Q: What is the starting design, and how does it sit on its target?

The target, nucleoside-triphosphatase THEP1 from Eubacteriales: MVCKNIFLTGKINVGKSTAISKFLEGYLHESGIITGFKTKPFYESGALKGYYIESQIPGDNTTILENVVGINGDFGKGQCCYGIPEVFEKRGVEILRHSLEIPNSIILMDELGFFEKDTIKFKEQVHKALYSDHRILGVLKEKRNPFLDSIATRADVKVIVVTLENRDSIVDEINKYWE

The 63-residue minibinder: DEKRRAFRAGIAELRRMLREPENIDPDRVDEVRRVVFAAAQTEAEWREFLDVFLAIVNALARQ

The predicted pose of the binder on its target:
């Protein structure tokens, strides 16, 4: 059986980003097309201020400020991160809709976690993409919520738990499912 | 235009909340934040929104 939707999960800094990067580098060298989004940190004056989503669609230009999905508040109670789910509802939906229009692309969903938990359209658009003909490579936050469970329990989704013991074989495992 | 006026009104409301930071209502912040987000059109407006919202976030964390 072929499983077209693959998500990595596991502890922070276990090697998920490295495995994703290694797979995507090989795919791009074979003239593959990558779409979807990647969550990236942004800094001001050397301090982590929050996170934004960067479109991976070829030719898209992402500016940081209108794409910020979470802001890191750090006063009084240590590190706090507050979500801006409207960015997923607008930009996340636009990115996934456009990704679905690009045939034979791998749609990246790095990372699905907590900032999008109060969305409606974005969650629907994620499941629409999972139902499509596109292969999907993504990352699920280790701590689950009902949205992440709705993805992880699908019959057409494979979740790979990345550990220190298997991280160097993740690319081979992805290729095994997509052969 | 209507979006610029809505943006300015929403920003003013968020700044007004910061005058009494111990009394900020998170549900009201969410209502106003959604209006400001929908109205913002320029990089300068996005920067102003994020700065004000960060101040709100920090004030809420201190409660």
């Amino acid at each position: 059986m072929v499983c077209k939707n693959i998500f990595l999960t596991g502890k922070i800094n276990v090697g998920k980003s490295t495995a994703i990067s290694k797979f995507l580098e090989g795919y791009l060298h074979e003239s593959g097309i990558i779409t979807g989004f990647k969550t990236k940190p942004f800094y001001e004056s050397g301090a982590l201020k929050g996170y934004y989503i960067e479109s991976q669609i070829p030719g898209d230009n992402t500016t940081i400020l209108e794409n910020v999905v979470g802001i890191n508040g750090d006063f009084g109670k240590g590190q706090c991160c507050y979500g801006i789910p409207e960015v997923f509802e607008k930009r996340g939906v636009e990115i996934l809709r456009h990704s679905l229009e690009i045939p034979n692309s791998i749609i990246l969903m790095d990372e699905l976690g907590f900032f999008e938990k109060d969305t409606i359209k974005f969650k629907e658009q994620v499941h629409k993409a999972l139902y499509s003909d596109h292969r999907i490579l993504g990352v699920l936050k280790e701590k689950r919520n009902p949205f992440l469970d709705s993805i992880a329990t699908r019959a057409d989704v494979k979740v790979i738990v990345v550990t220190l013991e298997n991280r160097d074989s993740i690319v081979d495992e992805i290729n095994k499912y997509w052969e | 235009d209507e979006k610029r006026r809505a943006f300015r009104a929403g920003i003013a409301e968020l700044r007004r909340m910061l005058r009494e930071p111990e009394n900020i209502d998170p549900d009201r912040v969410d209502e106003v934040r959604r209006v400001v987000f929908a109205a913002a059109q320029t990089e300068a407006e996005w920067r102003e929104f994020l700065d004000v919202f960060l101040a709100i976030v920090n004030a809420l964390a201190r409660q």

A: Binder helix 2 offers Arg33 and Arg34 as salt-bridge partners for target Glu86, with Phe37 alongside. Helix 3 lays mostly hydrophobic side chains across target Leu65, Val68, Ile71, Tyr82 and Ile84. All structures and binding effects here are computed, and only experiments could confirm them.

Q: What does Leu54Ala do in binder helix 3?

A: Leu54Ala is predicted to boost binding greatly and becomes the current lead. Leucine rests on target Ile71, which alanine hardly reaches, but binder Arg33 gains contact with target Ile84 and Pro85, and binder Leu60 with target Tyr82. The smaller side chain may let the helices settle differently.

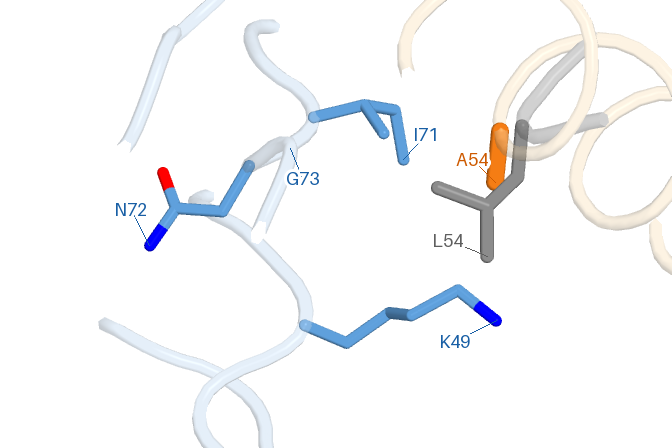
Leu54Ala near target Ile71, with the old side chain gray, the new one orange and target residues blue. Only one of the repeated predictions is pictured each time, with dashes for its possible hydrogen bonds; the description keeps to bonds found in a majority of the models.

Q: What about Arg33Val/Trp46Arg/Ala61Leu?

A: This variant is predicted to bind far more weakly. In the current lead, Arg33 pairs with target Glu86, Trp46 covers target Leu65 and Glu66, and Ala61 meets target Cys80. Valine cannot form that salt bridge, but the variant has no reliable placement, and no single swap can be blamed.

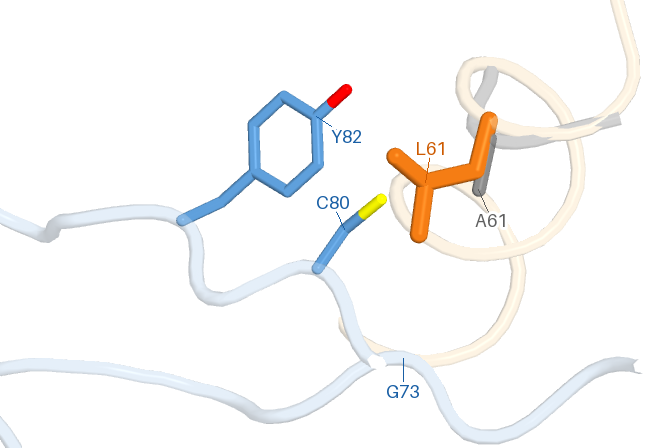
Ala61Leu near target Cys80, with the variant overlaid on the earlier design's pose.

Q: And Arg33Glu alone?

A: Arg33Glu is predicted to diminish binding sharply. The salt bridge to target Glu86 and the contact with target Pro85 disappear, and glutamate only grazes target Ile84. Placing one acid near another probably adds repulsion.

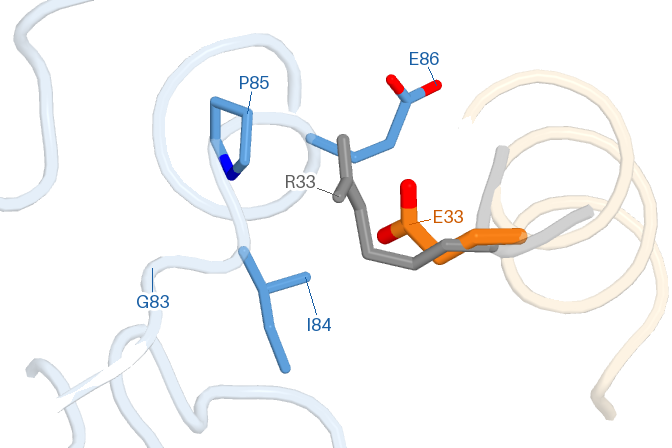
Arg33Glu beside target Ile84, Pro85 and Glu86.

Q: How does Leu60Val fare, late in helix 3?

A: Leu60Val leaves predicted binding about the same and is not kept. The shorter valine loses touch with target Tyr82, suggesting that this contact contributes little.

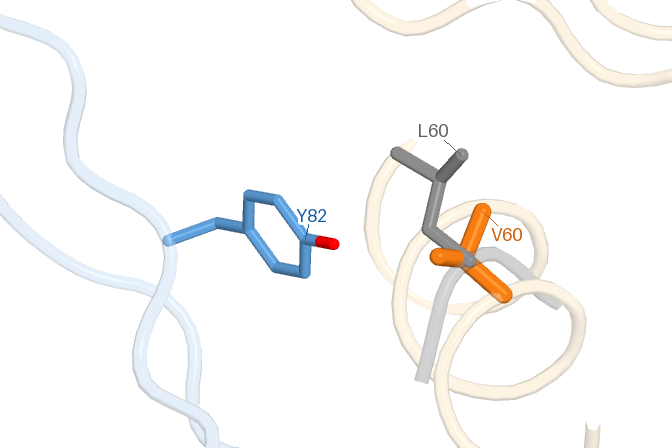
Leu60Val near target Tyr82.

Q: What happens with Val57Phe, one turn back?

A: Val57Phe makes little predicted difference, so valine stays. The ring keeps target Tyr82 and also reaches target Asn72, Gly73, Cys80 and Cys81, while contacts elsewhere reshuffle. Touching more of the target need not help.

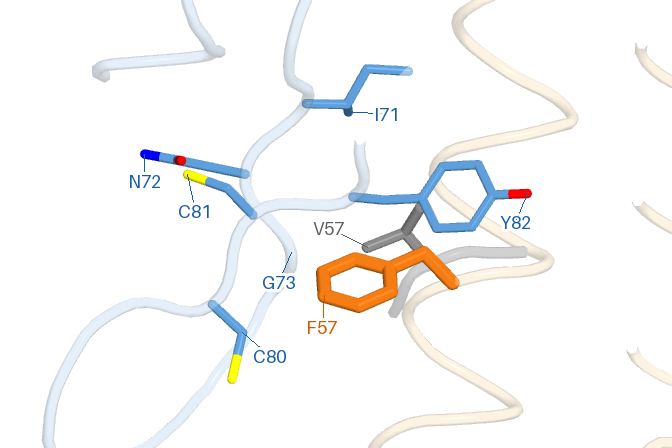
Val57Phe among target Asn72, Gly73, Cys80, Cys81 and Tyr82.

Q: And Phe53Met, in the middle of that helix?

A: The Phe53Met variant is predicted to bind more tightly and becomes the current lead, retaining Ala54. Phenylalanine leans on target Ile84, whereas methionine lies against target Ile71 and Tyr82. That tyrosine also gains packing from binder Val29 and Arg33, plus a hydrogen bond from the arginine. A flexible chain may let both helices gather around it.

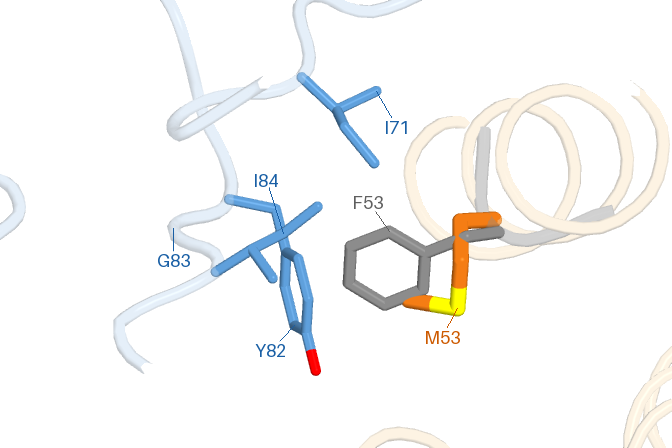
Phe53Met with target Ile71, Tyr82 and Ile84.

Q: What does Met53Ala do at the same spot?

A: Met53Ala is predicted to diminish binding greatly. Alanine scarcely reaches target Ile71 and Tyr82, binder Asp30 loses its hydrogen bond to that tyrosine, and binder Arg33 and Phe37 leave target Ile84. This position seems to need enough length to fill the space.

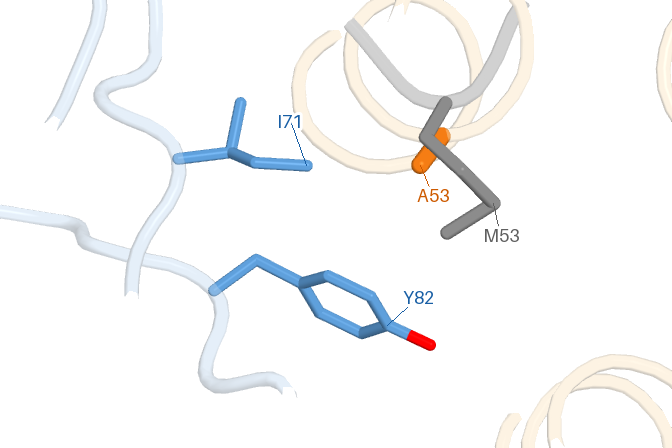
Met53Ala facing target Ile71 and Tyr82.

Q: How about Arg34Lys in helix 2?

A: With Arg34Lys, the design is predicted to bind more weakly. Lysine still touches target Glu86 but forms no salt bridge. Positive charge alone appears insufficient here, perhaps because arginine's longer reach and broad tip suit the pairing.

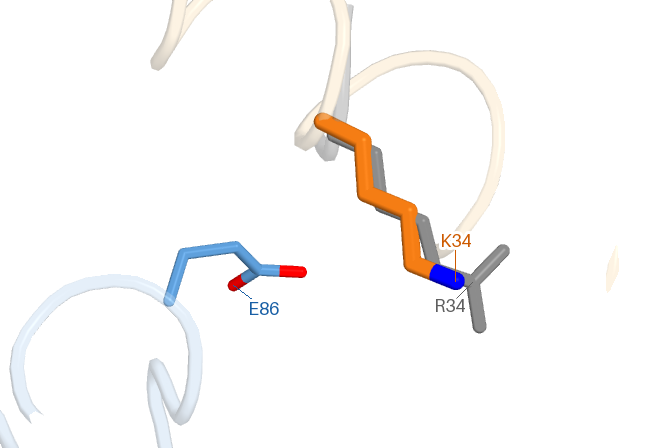
Arg34Lys beside target Glu86.

Q: And Phe37Tyr, a turn along?

A: Phe37Tyr is predicted to diminish binding. Both rings contact target Ile84, Glu86 and Val87, although binder Arg33 slips off that isoleucine. The added hydroxyl may be awkward to accommodate, but the contacts offer no clear explanation.

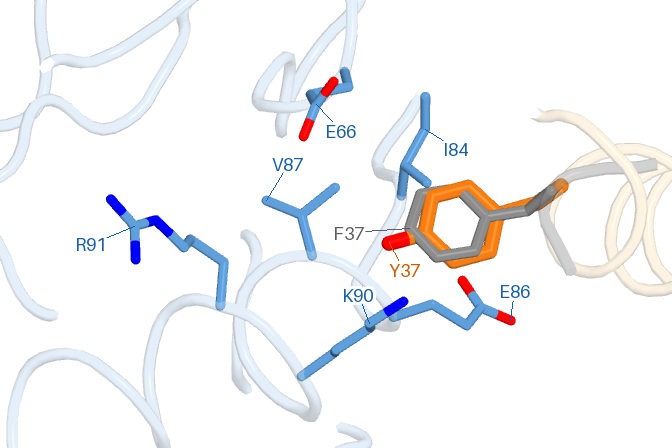
Phe37Tyr against target Ile84, Glu86 and Val87.

Q: What comes of Val29Tyr, earlier in that helix?

A: The Val29Tyr variant is predicted to bind much more weakly. Valine sits against target Tyr82, while its replacement finds no stable partner. Binder Asp30 and Arg33 also lose their hydrogen bonds to target Tyr82, so the bulk probably disrupts the whole cluster.

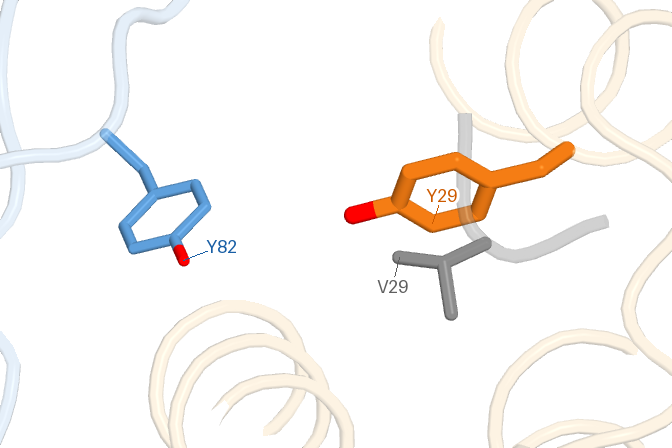
Val29Tyr near target Tyr82.

Q: What about Val57Met?

A: Val57Met is predicted to diminish binding substantially. Valine now touches target Ile71 and Tyr82. Methionine leaves the isoleucine and spreads toward target Asn72, Gly73, Cys80 and Cys81, while binder Val29 loses target Tyr82. Phenylalanine reaches the same patch without a predicted penalty in the Phe53 design, so either side-chain shape or the neighbouring Met53 may matter.

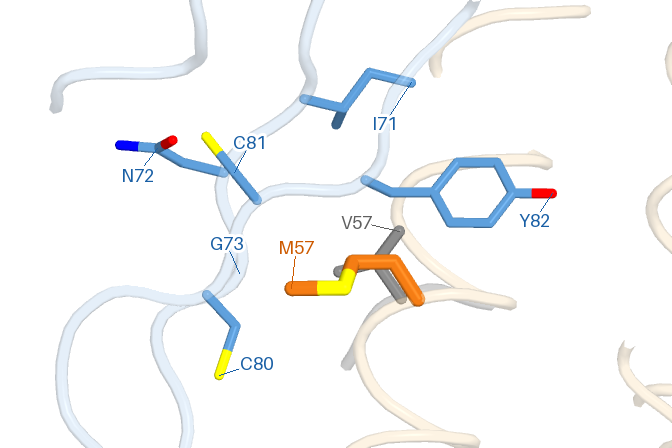
Val57Met among target Ile71, Gly73, Cys80 and Tyr82.

Q: How does Leu14Phe/Leu50Phe/Ala54Leu compare?

A: The trio is predicted to boost binding and becomes the current lead, keeping Met53. Phe50 retains leucine's contacts with target Leu65 and Val68 and adds target Phe42, Lys49 and Ile71. Restored Leu54 also meets target Ile71, while position 14, in helix 1, has no lasting target contact either way. Broader hydrophobic coverage is a plausible cause, though no swap is isolated. Given the earlier Leu54Ala result, the preference at 54 may depend on its neighbours.

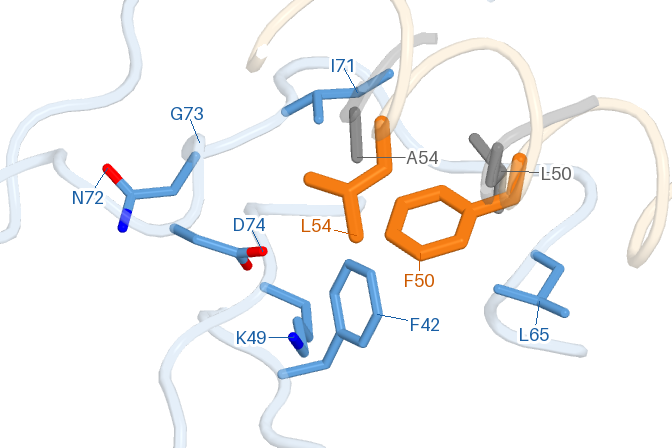
Leu50Phe and Ala54Leu with target Phe42, Lys49, Leu65 and Ile71.

Q: And Phe49Leu, next door on the binder?

A: The Phe49Leu variant is predicted to bind more weakly. Phenylalanine only brushes target Ile84, and leucine makes no consistent contact. Yet binder Arg34 loses its salt bridge to target Glu86, and binder Phe37 shifts off that glutamate. The ring at 49 may help position helix 2.

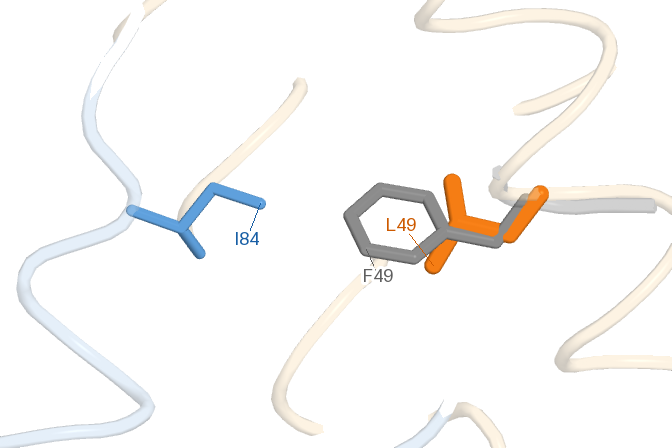
Phe49Leu near target Ile84.

Q: What does Arg33Lys do?

A: Predicted binding is essentially unchanged by Arg33Lys, and arginine stays. Lysine gives up target Pro85 but preserves the hydrogen bond to target Tyr82 and the salt bridge to target Glu86. Unlike lysine at 34, it keeps the charge pairing, which probably explains the tolerance.

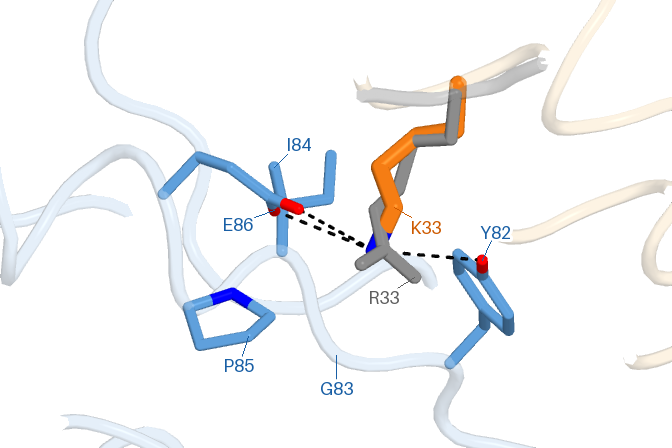
Arg33Lys with target Tyr82, Pro85 and Glu86.

Q: What about Val29Arg/Phe37Ile/Arg47Pro?

A: Together they are predicted to diminish binding severely. In the current lead, Val29 touches target Tyr82, Phe37 covers target Glu86, Val87 and Lys90, and Arg47 bridges to target Glu44. The variant cannot be placed with confidence, so its contacts are unknown. Proline could distort helix 3, but any of the swaps may contribute.

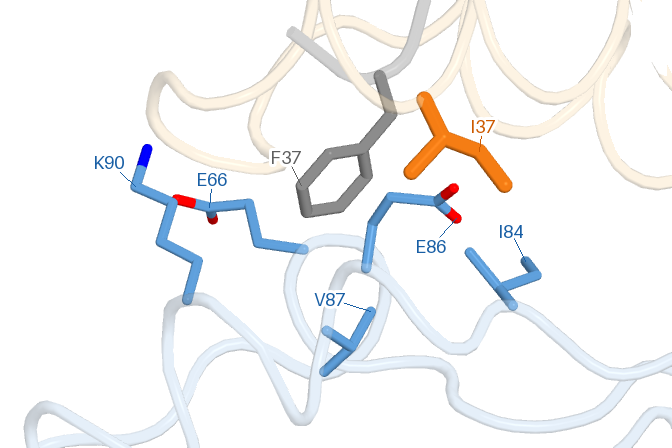
Phe37Ile near target Glu86, Val87 and Lys90, with the variant overlaid on the earlier design's pose.

Q: And Arg34Glu/Phe37Trp/Val57Gln?

A: This combination is predicted to bind far more weakly. Glu34 puts a like charge against target Glu86 in place of a salt bridge, Trp37 keeps phenylalanine's partners, and polar Gln57 loses target Ile71. Binder Val29 and Asp30 also let go of target Tyr82. Repulsion is a likely contributor, though the effects cannot be separated.

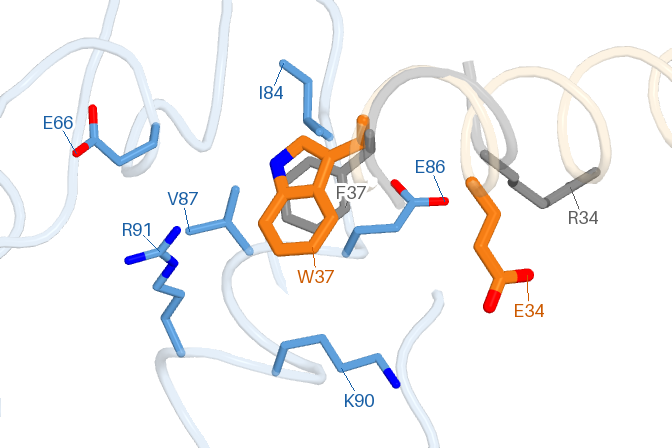
Phe37Trp and Arg34Glu around target Glu86, Val87 and Lys90.

Q: Which design comes out best overall?

A: The one carrying Leu14Phe/Leu50Phe/Phe53Met, with position 54 back at leucine. It is predicted to bind far more tightly than the start, and its interface is modelled with confidence.

Its sequence: DEKRRAFRAGIAEFRRMLREPENIDPDRVDEVRRVVFAAAQTEAEWREFFDVMLAIVNALARQ

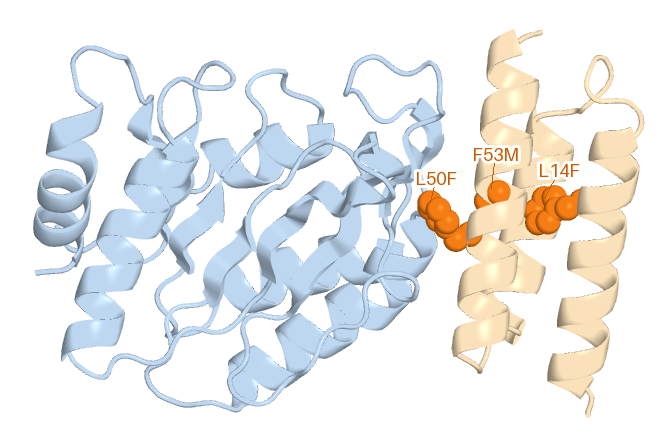
The final complex, with the target pale blue, the binder pale orange and side chains that differ from the start as orange spheres.

Q: So what does this target want from a binder?

A: On helix 2, the predictions favor positive charges facing target Glu86: arginine or lysine at 33 and arginine at 34, with phenylalanine at 37. They favor surrounding target Tyr82 with compact Val29, hydrogen-bonding Asp30 and flexible, hydrophobic Met53. On helix 3, they support keeping Phe49 and Val57 and covering the patch around target Leu65 and Ile71 with Phe50 and Leu54, a pair assessed only alongside Phe14. They argue against acids facing target Glu86, tyrosine at 29 or 37, alanine at 53, and methionine at 57 beside Met53.